Shaping a nanobody against the Rieske domain of YhfW

A loop glutamate stands out on the Rieske domain of YhfW, a putative iron-sulfur protein from Bacillus subtilis. The framework, CDR1 and CDR3 of our starting nanobody all gather around it. Every structure and effect described here comes from computer prediction, and none has been measured.

The target sequence: KPDVQFEDISPGEGKAVTINGRRAGAFRDETGCLHLVDTTCTHLGCEVEWNDSEHTWDCPCHGSRFKPSGEVVEGPAIKPLKQIDLD

The starting nanobody: EVQLQASGGGLVQAGGSLRLSCAASGRTFSNYGSAWFRQAPGKEREFVTAISQTGSRTSYTDSVKGRFTISRDNAKNTVYLEMNSLKPEDTAVYYCATVYIIRTRSGTDTYYIGYWGQGTQVTVSS

Here is the predicted structure of the unmutated complex.
Amino acid sequence: KPDVQFEDISPGEGKAVTINGRRAGAFRDETGCLHLVDTTCTHLGCEVEWNDSEHTWDCPCHGSRFKPSGEVVEGPAIKPLKQIDLD
Amino acid sequence: EVQLQASGGGLVQAGGSLRLSCAASGRTFSNYGSAWFRQAPGKEREFVTAISQTGSRTSYTDSVKGRFTISRDNAKNTVYLEMNSLKPEDTAVYYCATVYIIRTRSGTDTYYIGYWGQGTQVTVSS
């Protein structure tokens, strides 16, 4: 049903994906579970990028950083990334 | 992409046993869970059982609890369904499927079906 392949995301890896035509990020934790976020930065809407060294989603525009599940690590964003449901 | 091939079906008398296998292609079997569904003629496909990617969690529909056992072997990329004490009501085409486990920020897991395999026929005669 999903129009993206999640099985190629290894534990500890984050990856930009497209879910039902929307940009998104997927992170697979060490237990094998997926964490899905909208990659639209909550500051001014730039697309965040996965930082494999820090395990964060980083906004290239103004330096906001988010945990794999979308919680804010570093501003100027103050709201978490939106979580995505597959349905 | 994942290709799933279910096998091991056949004709068995009531009270008998059967073991189904679901072989997965591809390189990432251990990254996803698996489930078995079944569909009897004229009925909707219904959930039977599921197993997490590590095998640590299983679930069963009530009508098969105590009779069916799901297991997985990650070295062989295969999920098994051991069916005991079979009843005519178990007659159906059995399908395996991949399961994605999505963990929310609050720690809640949700489950989504990914790819479906071809089915294998199980027929239980009285």

Numbering runs sequentially along each chain, not by an antibody scheme. The glutamate is target E7. Nearby, CDR3 pairs backbone to backbone with the strand carrying target L34, while CDR2 meets target T31 and G32. Each mutant is made from the best design so far and compared with it.

The R105S mutant, set against the starting design, is predicted to be a weaker binder. The arginine hydrogen-bonds to the backbone of target S69 and L81 and lies against target E71, P80 and Q83. Serine, apparently too short to span that patch, makes only a backbone hydrogen bond to target Q83.

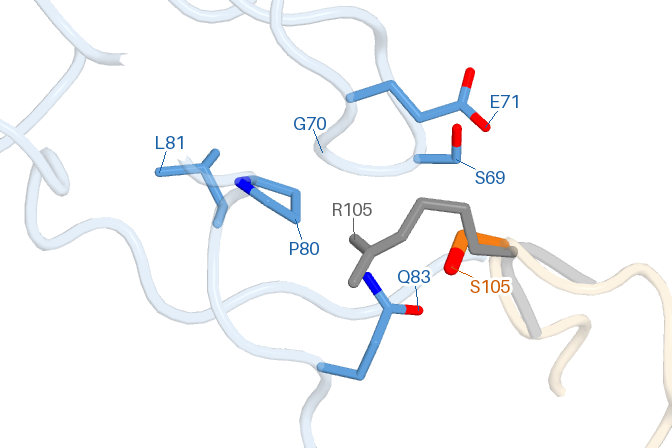
R105S beside target S69, E71, P80, L81 and Q83, with the old side chain gray, the new one orange and the target blue. Only one of the repeated predictions is pictured each time, with dashes for its possible hydrogen bonds; the text counts only contacts that most of the models share.

The mutant combining I101L, R103S, R105Q and I113S is expected to lose a great deal of affinity. Leucine preserves the contacts at 101, and position 113 had little to lose. Serine at 103, however, gives up a salt bridge to target D29 and packing against target C33, while glutamine at 105 only grazes target Q83. The lost arginines are the likeliest cause.

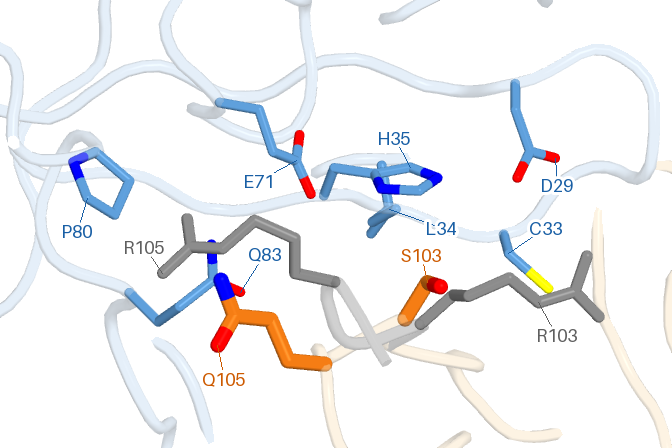
R103S and R105Q with target D29, C33, H35, E71, P80 and Q83.

Here's my read on R103T: probably a large loss in predicted affinity. The arginine pairs with target D29, hydrogen-bonds to target T31 and rests on target C33 and H35. A short, neutral threonine seems unlikely to do all that, but this mutant cannot be placed reliably, so its contacts are unknown.

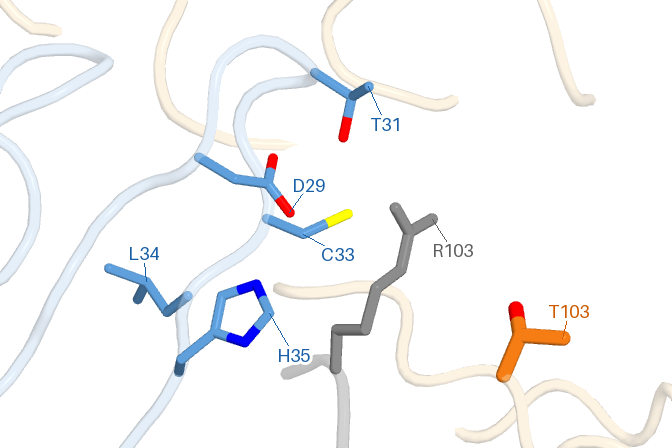
R103T laid onto the earlier design's pose, with target D29, T31, C33, L34 and H35.

Pairing I101D with R105S gives a binder predicted to be about equivalent to the starting design. Aspartate keeps the contacts at 101, serine now hydrogen-bonds to target D85, and binder R103 loses its salt bridge. Since R105S alone hurts, I101D seems to compensate, perhaps through new contacts elsewhere with target F6 and E7. Neither change is kept.

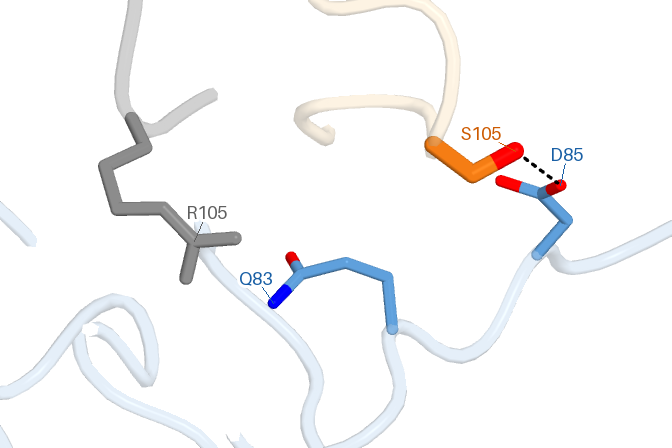
R105S near target Q83 and D85, with the old binder laid onto the new pose.

The I101W mutant is expected to gain affinity, and it becomes the best design so far. Tryptophan keeps the backbone bond to target L34 but loses the packing on target C33, so its own contacts don't explain the gain. The benefit may be indirect: binder N31 and Y115 add contacts with target E7, and binder Y112 meets target F6.

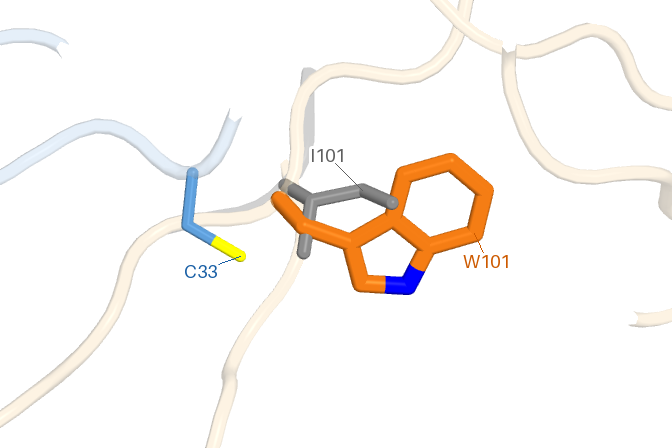
I101W beside target C33.

My read on Y32M with G114V: probably a gain in predicted affinity, and both are carried forward alongside W101. Methionine only brushes target E7, where tyrosine packed, and position 114 makes no lasting contact either way. Elsewhere, binder S52 and T54 gain hydrogen bonds to target T31 as the nanobody's N-terminus lets go. That adjustment may help, though neither change can be credited alone.

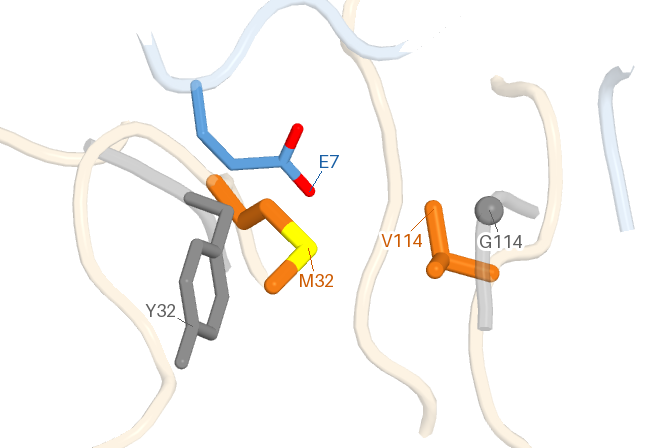
Y32M and G114V with target E7.

The mutant carrying N31E, R103K, T104S and R105N, set against the best design so far, is modelled as a far weaker binder. Position 31 loses its hydrogen bonds to target E7 and R28. The nanobody shifts, and its residues 103 to 105 trade their contacts for backbone bonds to target N20. A positive charge at 103 is not enough to hold the pose here.

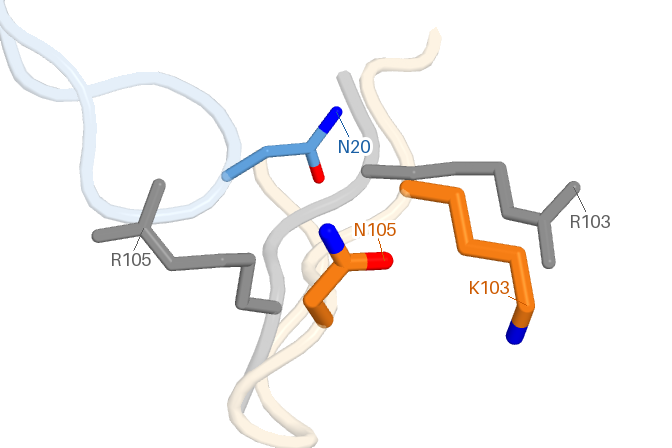
R105N and R103K near target N20, with the old binder laid onto the new pose.

Together, Y100E and R103Q are expected to cost a lot of affinity. Glutamate forms a salt bridge with target R28 but drops tyrosine's packing and hydrogen bond with target E7, which may also repel it. Glutamine keeps the strand pairing yet loses target D29 and C33.

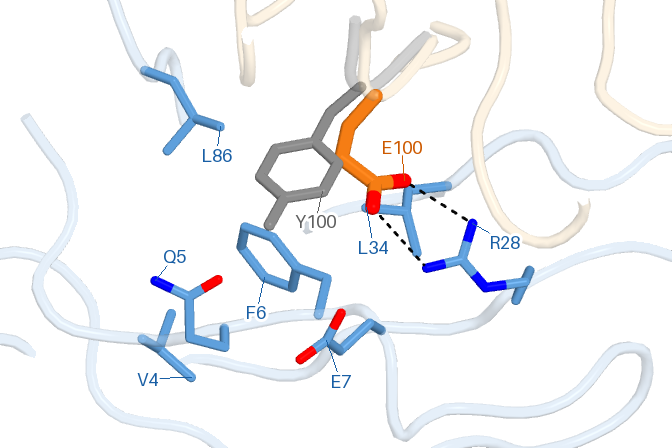
Y100E among target F6, E7, R28 and L34.

For S30N, N31Q, R103Q and R105H, my read is a probable loss in predicted affinity. Position 30 stays out of steady contact, glutamine at 31 swaps hydrogen bonds for packing on target E7, and position 103 again loses its salt bridge. Histidine retains much of the arginine's footprint at 105, which may limit the damage.

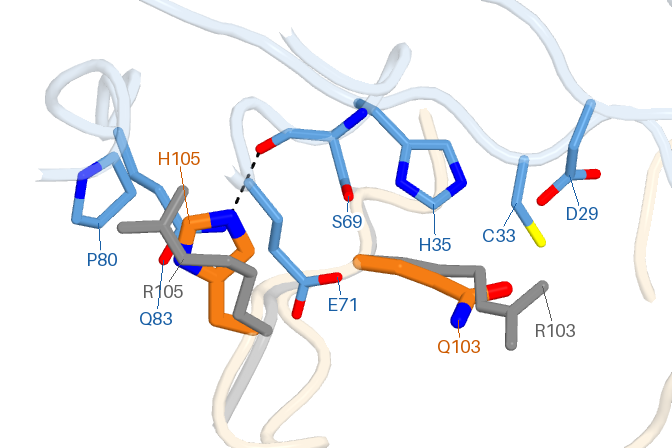
R105H and R103Q with target D29, C33, H35, S69, E71, P80 and Q83.

The N31S and I102F mutant is predicted to bind more weakly than the best design so far. Phenylalanine adds target F6 and L34 to the hydrophobic contacts at 102, but serine loses the hydrogen bonds at 31, and binder R103 parts from target D29. Either the bulkier ring or the smaller serine could be responsible.

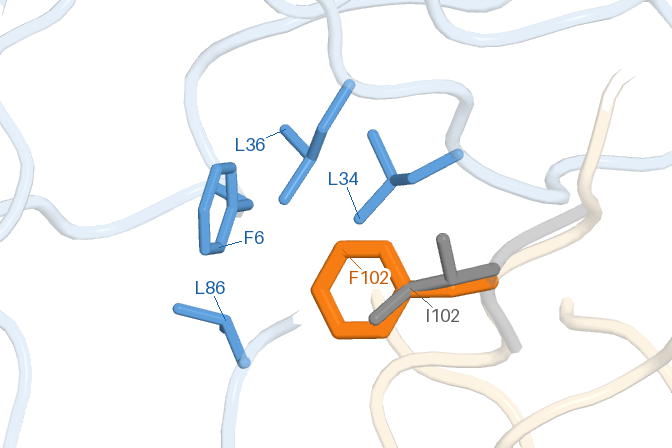
I102F among target F6, L34, L36 and L86.

With T54Y and Y100T, affinity is expected to fall sharply. Tyrosine at 54 loses the hydrogen bonds to target T31. Threonine at 100 bonds to target R28 but no longer reaches target F6 or E7. The pose shifts and binder R103 loses its salt bridge, plausibly because CDR2 and CDR3 are loosened at once.

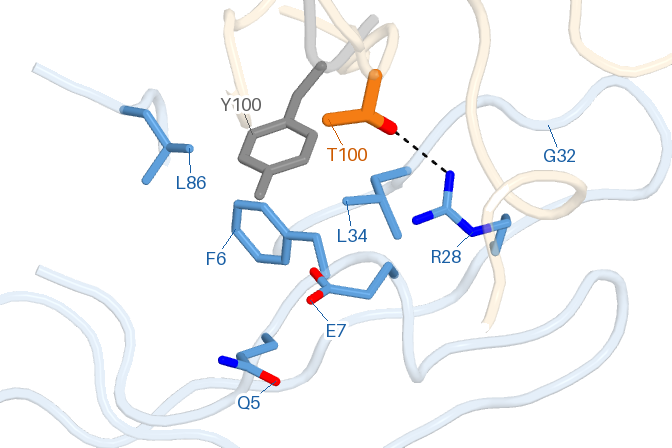
Y100T with target F6, E7, R28 and L34.

My read on S56T, R57N, Y100I and T104S: probably lower predicted affinity. Isoleucine preserves the packing at 100 but has no hydroxyl to offer target E7. CDR2 loses contacts with target T31, including the packing by binder R57, while position 104 remains marginal. The cost could come from either loop.

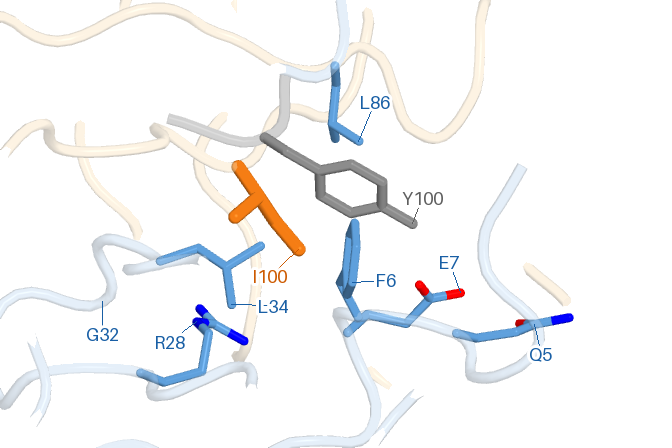
Y100I with target F6, E7, R28 and L34.

The T104L mutant, set against the best design so far, is computed to be an equivalent binder, and is set aside. Leucine settles against target Q83, which threonine only skimmed, and binder T110 gains a hydrogen bond to target D85. Binder Y112 loses target K1, so the effects may cancel.

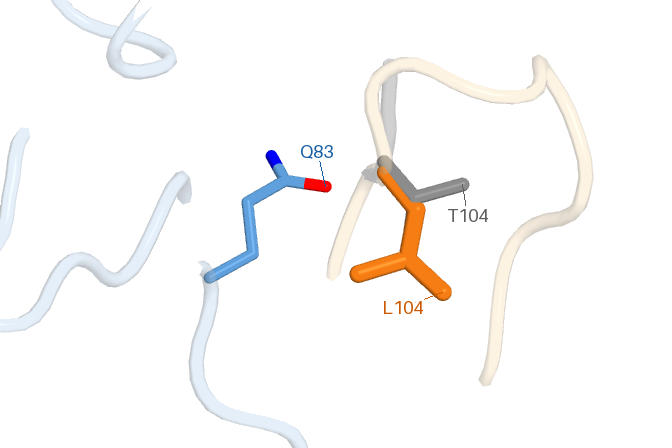
T104L beside target Q83.

The mutant with Q53E, T54N, Y100K and R103K is expected to lose much of its affinity. The changed CDR2 residues leave target T31 and G32, and the nanobody docks differently, with its K100 bonding to the backbone of target L86 and its K103 pairing with that of target T18. With so much rearranged, no single change can be blamed.

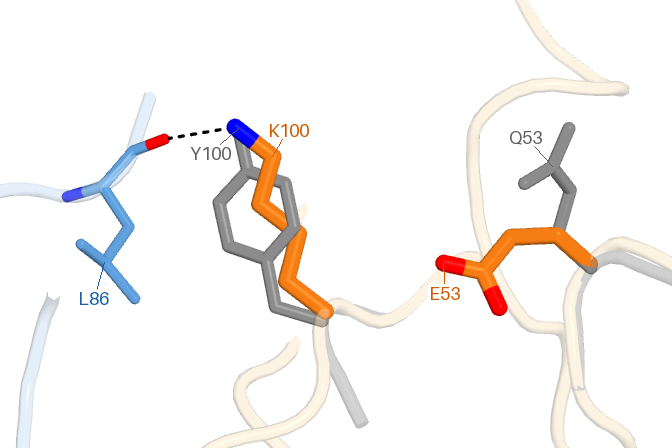
Y100K and Q53E with target L86, the old binder laid onto the new pose.

Here's my read on T54Y alone: probably a loss in predicted affinity. Threonine holds the backbone of target T31 through both its own backbone and its hydroxyl, whereas tyrosine leans on target P11 instead. This loop seems to suit a small polar partner. The loss is milder than when Y100T comes too, suggesting that change has its own cost.

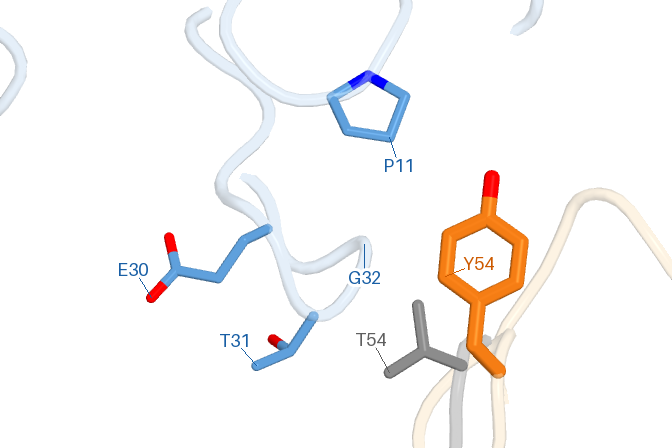
T54Y near target P11, E30, T31 and G32.

The mutant combining Q53A, T104L, T108S and T110F is predicted to be a stronger binder, and all its changes are kept. Alanine still rests on target G32, and position 108 has no steady contact. Leucine lies against target Q83 and D85, and phenylalanine covers target D85, L86 and D87, where threonine had no hold. Since T104L alone makes little difference, the new ring is a plausible contributor, though it is never tested alone.

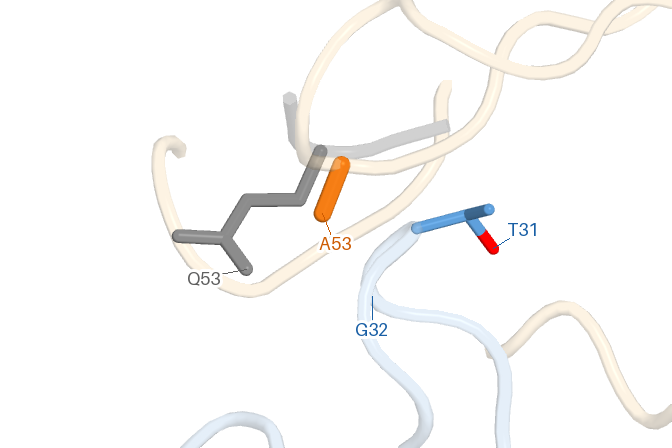
Q53A beside target T31 and G32.

That mutant is the best design overall, predicted to bind far more strongly than the start, with a confidently modelled interface. It carries Y32M, Q53A, I101W, T104L, T108S, T110F and G114V.

The final sequence: EVQLQASGGGLVQAGGSLRLSCAASGRTFSNMGSAWFRQAPGKEREFVTAISATGSRTSYTDSVKGRFTISRDNAKNTVYLEMNSLKPEDTAVYYCATVYWIRLRSGSDFYYIVYWGQGTQVTVSS

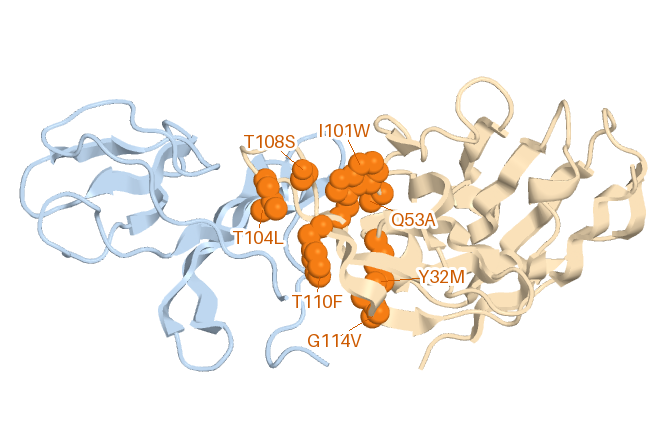
The final complex, target pale blue and binder pale orange, with side chains that differ from the start as orange spheres.

Against this target, the predictions favor a CDR3 that pairs with the backbone of target L34 and carries long arginines at 103 and 105, one reaching target D29 and the other the backbone of target S69 and L81. They favor tyrosine at binder 100, which both packs and hydrogen-bonds to target E7, tryptophan at 101, and isoleucine at 102 against the target's leucines. Hydrophobic side chains at binder 104 and 110 suit the target's C-terminal tail, though their support comes from combined changes, as does that for binder M32 and V114.

Outside CDR3, the predictions favor compact hydrogen-bonding residues: asparagine at binder 31 for target E7 and R28, and threonine at binder 54 for target T31. They argue against shortening either arginine, putting a bulky ring at 54, or replacing Y100 with a small or charged side chain.